# Designing a minibinder for a SpoU-type methyltransferase

The surface this binder covers combines nonpolar side chains, exposed backbone and scattered charges across helices, strands and loops. It belongs to a tRNA/rRNA methyltransferase SpoU type domain-containing protein from Planctomycetota. All structures and binding effects described here are predicted by computer, not measured in a laboratory.

Target sequence: MDPQGALPPVIDVAVDDPRLDRFRGVRDRELRGTLGLHAIESERVVRRFLAAALRRRAHPMPPVLEPHALLVTPDACERLADLTAHFPALAVYRCSDERALHGITGYTMHSGAILLGVRHDDGSLTDLDAWLARTPHEPRELLVALDGITQTDNVGAIFRNAASFGARAAILSPRASDPFLRKTLRVSMGRALNIPWCRADAAEWPACLDRLRRDHGYAIVAAEDTPDAVELARFTAVARSIPARMIVVFGAEQDGVSRAVLDLADAVVKIPMLRAGSALARDLADDPPSLNVSIASAVMLHGLLADAS

Starting binder: MIKVYKIILFNKKGESVEQELFVNEGDSIEEVLTIHYGQKYVKVLVYKEGEDTPKEIILKKVKR

The two are predicted to dock like this:
């Protein structure tokens, strides 16, 4: 037990309670911009977040979200009690049922809980660089970098893929959408909370990739279909011969990986697609296929990180 | 078996960077280096652990 010896009380609230104003229908930008808050939805994602925050208490992963306030139905309150007991500063508000929860938040996709987390840092390259320096390296490791990817659906899906294949961290270009936006967290199934990340400012991007190469030994690999690109299967070579540390860069839907990043890259790697000379390739000669960047990231990460065993 | 090599990569201007490369026991290190680094680099110094003198490898151009 904590030295205080008692759990913070669960506060039963009516729908109109003024303590719930931070939960009412507020857009992610307004929460992030004026209150420093990020909304983490559903009992499952809230459970995952609280469990991870408890495990990482001594060695927080940047950017750090601190549990601030939880709005919860009675059943979810009981199921989460084992975790909320470890957060005495977390305010726990219990509403009457799921309908009351939806009425307070205006959200239609709730499953019993919403947690507001406070972010104490800006997601800086300095903090990520310090974290990389102080944590153990894997024998093989990979960072993902998002070059000009601004759509929340793509950011969320790439974070989900990155976590699924065990990427060590993510680096976002200056105008990328915030991975902790409510929609981005939902698309990632909360997995944006599982990977440390930073967003480089305009003065740092893309030069920060070269700095990471020099300081930490990362090869820069651009995922792009250029004439000189090496096919993914050839890049991984039989028996998984690859650079020990890589930054794999994915580019914007329309413009792909920027020229500045391509000029920095050690290698440009493509996913082979439509077989040349086939009937379909002839039909599509003026309109060649491409993959959505989130799908491309899954194929690339699988090829680079999955064990051959 | 995977072996880890320290490598120093040189571009056409003579600028260099250091990296580590995993090479599976059955793979040709020259071919692996060409595939991974031949788009940007022209020469590689390869160091085996405990050796003072590196092996110098000139990289072939990667074709489009």
């Amino acid at each position: 037990m904590d030295p205080q010896g008692a759990l913070p009380p669960v506060i039963d609230v009516a729908v109109d309670d003024p303590r719930l104003d931070r939960f009412r229908g507020v857009r992610d930008r307004e929460l992030r911009g004026t209150l420093g808050l990020h909304a983490i939805e559903s009992e499952r994602v809230v459970r995952r977040f609280l469990a991870a925050a408890l495990r990482r208490r001594a060695h927080p992963m940047p950017p750090v979200l601190e549990p601030h306030a939880l709005l919860v139905t009675p059943d979810a309150c009981e199921r989460l009690a084992d975790l909320t007991a470890h957060f005495p500063a977390l305010a726990v508000y219990r509403c009457s049922d799921e309908r009351a929860l939806h009425g307070i938040t205006g959200y239609t996709m709730h499953s019993g809980a919403i947690l507001l987390g406070v972010r104490h840092d800006d997601g800086s390259l300095t903090d990520l660089d310090a974290w990389l320096a102080r944590t153990p390296h894997e024998p093989r490791e990979l960072l993902v970098a998002l070059d000009g990817i601004t759509q929340t659906d793509n950011v969320g899906a790439i974070f989900r893929n990155a976590a699924s294949f065990g990427a060590r961290a993510a680096i976002l270009s200056p105008r990328a959408s915030d991975p902790f936006l409510r929609k981005t967290l939902r698309v990632s199934m909360g997995r944006a909370l599982n990977i440390p990340w930073c967003r480089a400012d305009a003065a740092e991007w893309p030069a920060c990739l070269d700095r990471l190469r020099r300081d930490h030994g990362y090869a820069i690999v651009a995922a792009e279909d250029t004439p000189d690109a090496v096919e993914l299967a050839r890049f991984t070579a039989v028996a998984r011969s690859i650079p020990a540390r890589m930054i794999v860069v994915f580019g914007a839907e329309q413009d792909g990986v920027s020229r500045a990043v391509l000029d920095l890259a050690d290698a440009v790697v493509k996913i082979p697609m439509l077989r040349a000379g086939s009937a379909l390739a002839r039909d599509l000669a003026d309109d060649p296929p491409s993959l959505n960047v989130s799908i491309a990231s899954a194929v690339m990460l699988h090829g680079l990180l999955a064990d051959a065993s | 078996m995977i072996k880890v090599y320290k490598i120093i990569l040189f571009n056409k201007k003579g600028e260099s960077v250091e990296q580590e490369l995993f090479v599976n026991e059955g793979d040709s290190i020259e071919e692996v280096l060409t595939i991974h680094y031949g788009q940007k680099y022209v020469k590689v110094l390869v160091y085996k652990e405990g050796e003072d003198t590196p092996k110098e490898i000139i990289l072939k151009k990667v074709k489009r």

The binder has 64 residues, so every three-digit residue number belongs to the target. Each variant is made from, and compared with, the parent sequence, meaning the best design so far.

## The binder's tail, second strand and helix

The binder's Lys63, in the tail, has no lasting contact with the target. What's the verdict on K63E? Neutral: predicted binding is about the same, and the parent sequence stays. Glu63 gains a hydrogen bond to the target's Arg234, but through its backbone, so the side chain's charge may matter little.

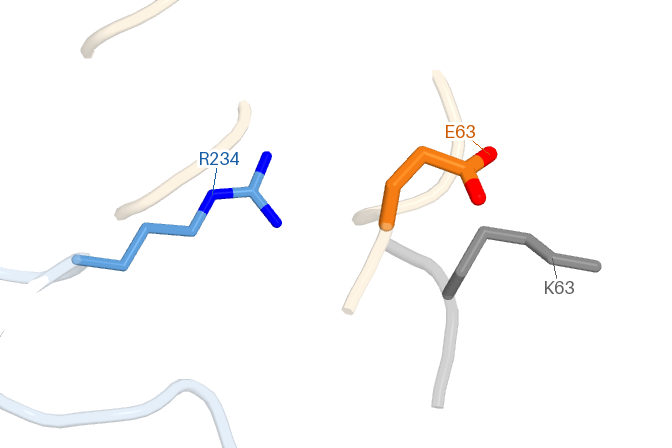
K63E near target Arg234, with the old binder laid onto the new pose, the old side chain gray, the new one orange and the target blue. Dashes in these pictures mark polar contacts in a single prediction; only those that persist from model to model count as bonds in the text.

Leu21, in the second strand, only grazes the target's Ile242, Pro243 and Ala244. Is the L21A variant a weaker or stronger partner? Apparently neither, by prediction, and the swap is set aside. Ala21 makes no stable contact, and neighbouring Glu20 and Phe22 lose their backbone hydrogen bonds to the target. New contacts from Gln39, Val62 and Lys63 may compensate.

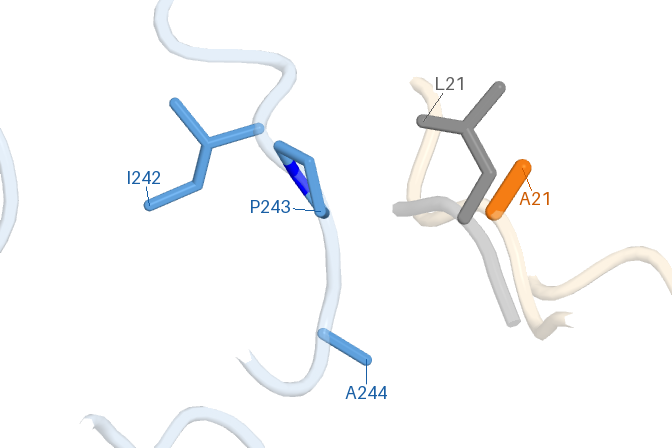
L21A beside target Ile242, Pro243 and Ala244.

Ile35, in the helix, rests against the target's Arg234 and Phe235. Does binding go down after I35D? Yes, it is predicted to fall, so isoleucine stays. Asp35 forms a salt bridge with Arg234 but loses Phe235. The charge pair probably cannot repay the loss of nonpolar contact with an aromatic residue.

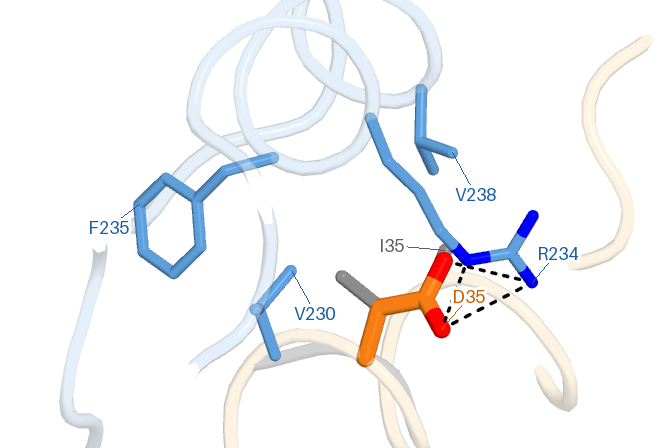
I35D among target Val230, Arg234, Phe235 and Val238.

Gly38, also in the helix, has no regular partner on the target. If G38A went into the binder, would the complex be more or less stable? More stable, as modelled, and this variant becomes the parent sequence. Ala38 gains no contact to explain the result. Alanine generally favors a helix more than glycine does, so it may steady the binder's fold.

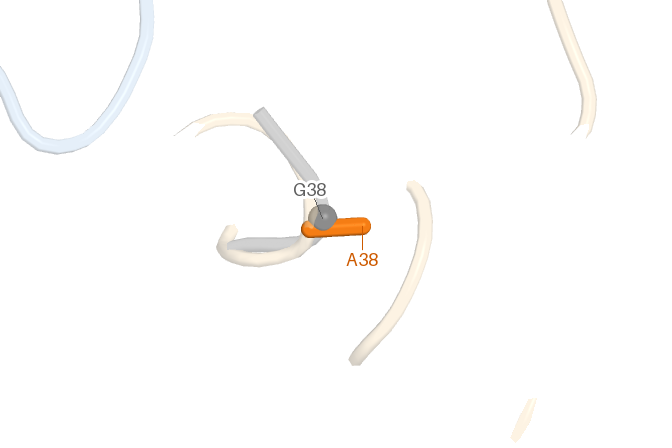
G38A, with no target residue close enough to draw.

## The strand and the contacts around target Phe235 and Asp266

In the second strand, Gln19 touches the target's Gly217 and Ala219 and hydrogen-bonds to the backbone of Tyr218. Phe22 lies against Pro139, Arg140 and Ala244 and pairs its backbone with Ile242. Is the variant with Q19P and F22R expected to keep, gain or lose binding? It is likely to lose a great deal, and neither swap is kept.

Pro19 loses contact, Arg22 retains only Ala244, and Glu20 loses its backbone bond. Proline suits strands poorly and arginine replaces a nonpolar ring with a charge, so either could be responsible.

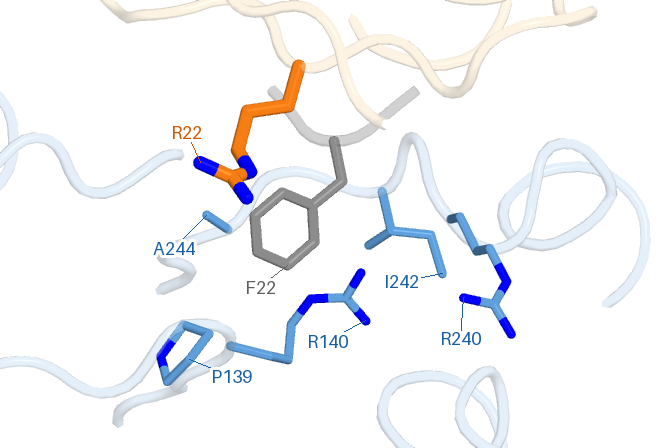
F22R with target Pro139, Arg140, Arg240, Ile242 and Ala244.

His36, in the helix, touches the target's Phe235 and Pro243 and hydrogen-bonds to the backbones of Phe235 and Ser241. Tyr41, in the following loop, hydrogen-bonds to Asp266. What's the verdict on H36I with Y41R? Unfavorable, with weaker predicted binding, and the parent sequence stands.

Ile36 adds contact with Ile242 but cannot make histidine's hydrogen bonds. Arg41 forms a salt bridge with Asp266 but sits near the target's positive Arg213. Lost bonds, repulsion or both could account for the decline.

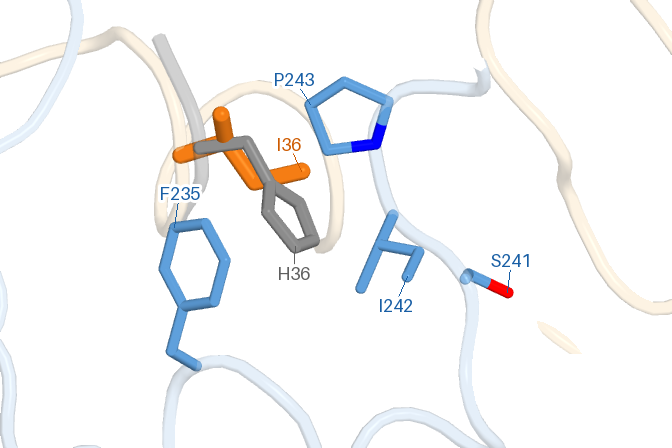
H36I with target Phe235, Ser241, Ile242 and Pro243.

Val23, in the second strand, just brushes the target's Ser241. Is the V23G variant a weaker or stronger partner? Weaker, the prediction suggests, and it is not adopted. Gly23 still brushes Ser241, while Gln19 loses Gly217 and the contact with Val238 passes from Asp27 to Ile35. Glycine's flexibility may unsettle the strand in this particular sequence.

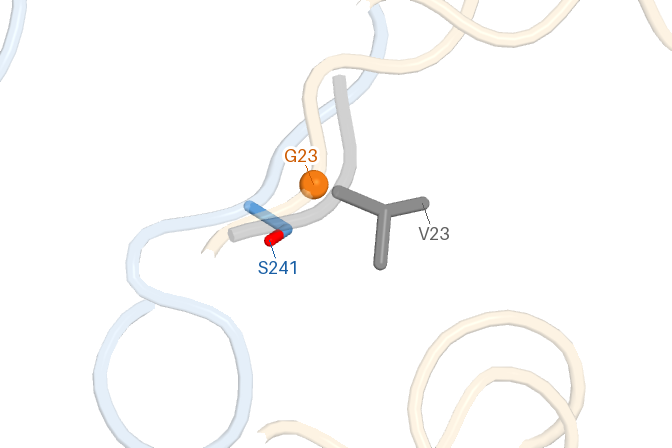
V23G beside target Ser241.

Gln19 lies along the target's Gly217, Tyr218 and Ala219, and in this parent sequence Lys63 hydrogen-bonds to the backbone of Ala229. If Q19R and K63E went in together, would the complex be more or less stable? Far less stable, as computed, so both are dropped.

Arg19 makes a salt bridge with Asp266 but presses against the like-charged Arg213, and Glu63 loses touch with the target. Glu20's backbone bond disappears, as do Phe22's contacts with Pro139 and Arg140. Repulsion may displace the strand, although Q19R is not tested alone.

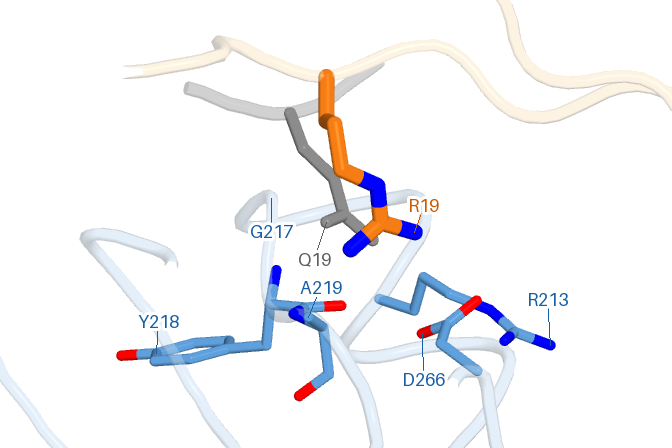
Q19R among target Arg213, Gly217, Tyr218, Ala219 and Asp266.

His36 sits against the target's Phe235 and Pro243, bonded to the backbones of Phe235 and Ser241. Is H36I alone expected to keep, gain or lose binding? It is likely to lose binding, and the parent sequence is unchanged. Ile36 keeps the nonpolar contacts without the hydrogen bonds, and Gln19 lets go of Gly217 and Tyr218. In this setting, a new contact between Tyr37 and Asp266 seems insufficient compensation.

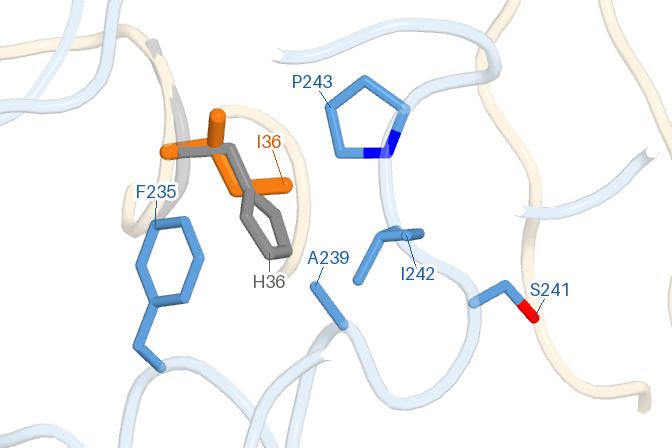
H36I with target Phe235, Ala239, Ser241, Ile242 and Pro243.

Phe22's side of the interface involves the target's Pro139, Arg140, Ile242 and Ala244, while His36 holds Phe235, Ser241 and Pro243. What's the verdict on F22L with H36I? Favorable: predicted binding improves, and both swaps enter the parent sequence.

Leu22 gives up Pro139 but keeps its other contacts, including the backbone bond to Ile242. Ile36 nestles against Phe235, Ile242 and Pro243, while Gln19 and Tyr37 engage Asp266. Since H36I alone fares worse, F22L makes the difference when Ile36 is present. Perhaps the smaller leucine lets strand and helix settle together, but its effect alone is unknown.

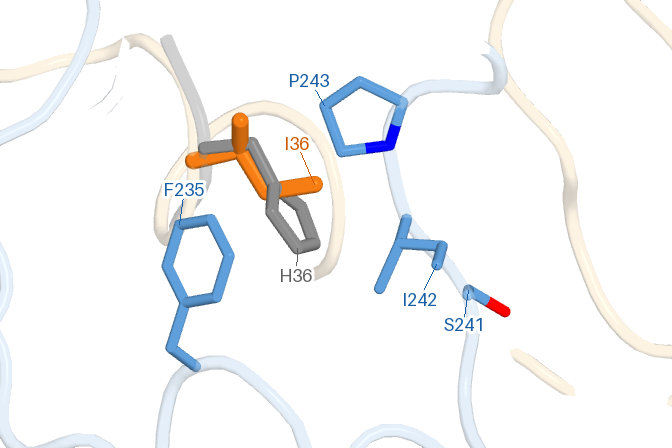
H36I beside target Phe235, Ser241, Ile242 and Pro243.

## The strand edge, the loop after the helix and the tail

Glu20 pairs its backbone with the target's Ala244, and Val23 lightly touches Ser241. Is the variant with E20K and V23G a weaker or stronger partner? Stronger, it appears from the prediction, and it becomes the parent sequence.

The binder shifts on the target. Lys20 meets Gly217, Gly23 skims Ser241, Ile242 and Ala244, and Leu22 takes over the backbone pairing with Ala244. Ile2 reaches Pro139 and Tyr5 reaches Ile242, while Val17 and Gln19 lose contacts. The new seating may explain the gain, but neither swap can claim it alone, and V23G by itself hurts an earlier parent sequence.

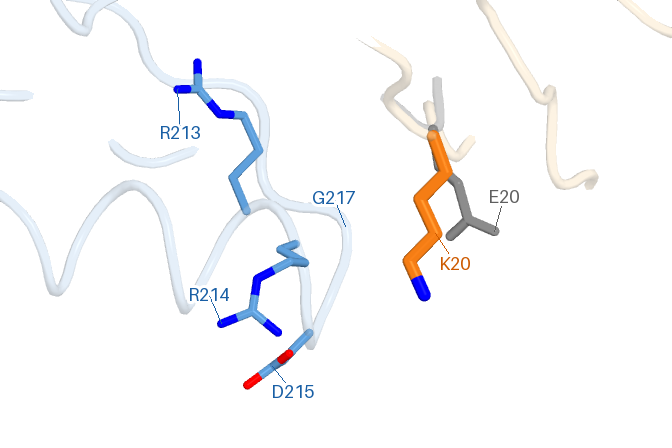
E20K near target Arg213, Arg214, Asp215 and Gly217, with the old binder laid onto the new pose.

Lys40, in the loop after the helix, hydrogen-bonds to the backbones of the target's Leu262, Asp263 and Ala265. Does binding go down after K40M? Yes, predicted binding falls sharply, so lysine stays.

Met40 merely leans on Asp266. The binder shifts, bringing Tyr41 to Asp266 but breaking the Leu22–Ala244 pairing and the Tyr5–Ile242 and Lys20–Gly217 contacts. Lysine's positive tip suits the carbonyl oxygens exposed at the end of a target helix, and probably provides an anchor that methionine cannot.

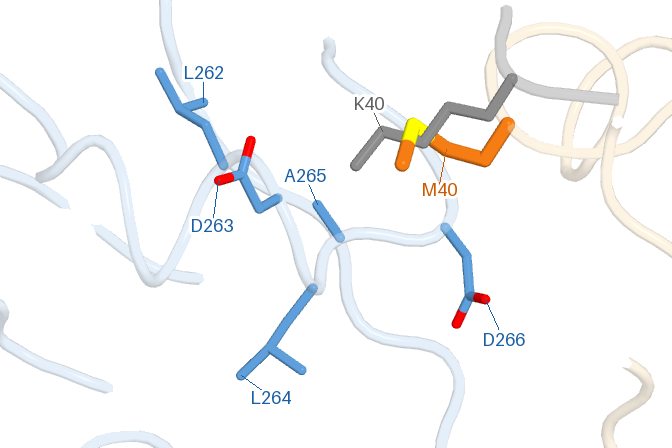
K40M with target Leu262, Asp263, Leu264, Ala265 and Asp266.

Thr34, in the helix, has no persistent target contact, while Lys63 now bonds through its backbone to Arg234. If T34S and K63E went in, would the complex be more or less stable? About equally stable, as modelled, and neither is carried forward. Ser34 remains unengaged and Glu63 only grazes Arg234, suggesting that neither position bears much load.

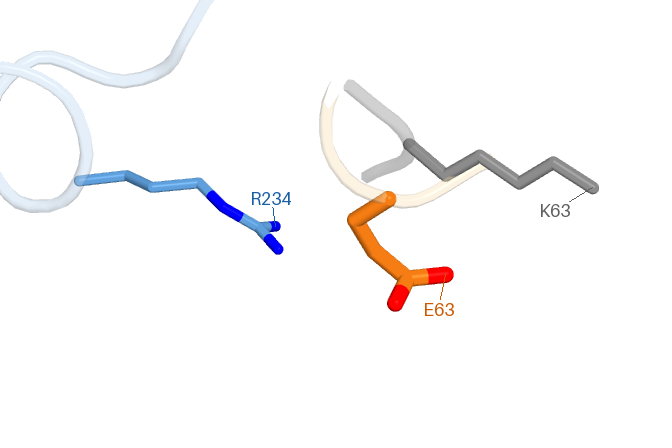
K63E beside target Arg234.

With that same backbone bond from Lys63 to the target's Arg234 in the parent sequence, is K63E alone expected to keep, gain or lose binding? It is likely to keep it, and the parent sequence stays. Glu63 has no lasting contact, while Lys20 gains a hydrogen bond to the backbone of Arg214. The bond from position 63 appears dispensable.

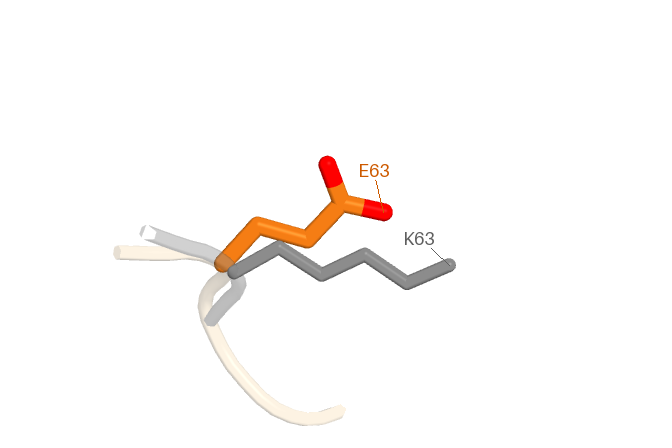
K63E, with no target residue near enough to draw.

## The whole interface

The best design carries G38A, F22L, H36I, E20K and V23G. It is predicted to bind far better than the starting binder, and its interface is modelled with confidence.

Final binder: MIKVYKIILFNKKGESVEQKLLGNEGDSIEEVLTIIYAQKYVKVLVYKEGEDTPKEIILKKVKR

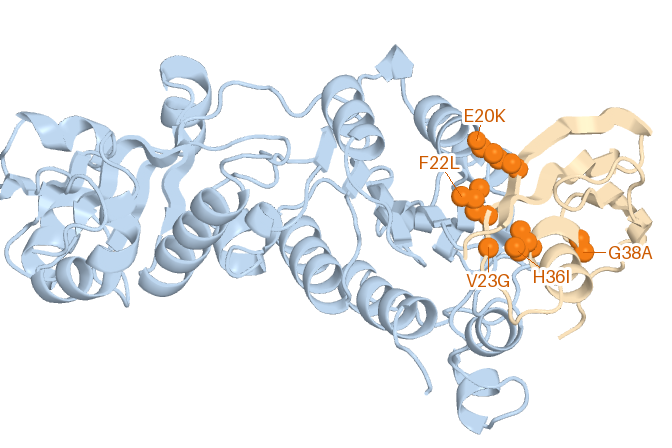
The final complex, with the target pale blue, the binder pale orange and side chains that differ from the start as orange spheres.

The predictions favor nonpolar side chains over the target's Phe235, Val238, Ile242 and Pro243, supplied by the binder's Leu21, Ile29, Val32, Ile35 and Ile36. Position 21 tolerates alanine in the starting binder, whereas position 35 prefers isoleucine to aspartate. Alanine at 38 is favored, probably as support for the helix.

They also favor hydrogen bonds to exposed target backbone, with the clearest case being lysine at 40. In the final model, Leu22's backbone, Asn24, Asp27 and Gln39 make further bonds of this kind. Some choices are favored only in company: isoleucine at 36 with leucine at 22, and glycine at 23 with lysine at 20.

The predictions argue against aspartate at 35, methionine at 40, and proline at 19 combined with arginine at 22. Arginine near the target's Arg213 also looks risky, even with a salt bridge to Asp266, though that evidence comes from paired swaps. Reversing the charge at 63 alone offers no predicted benefit.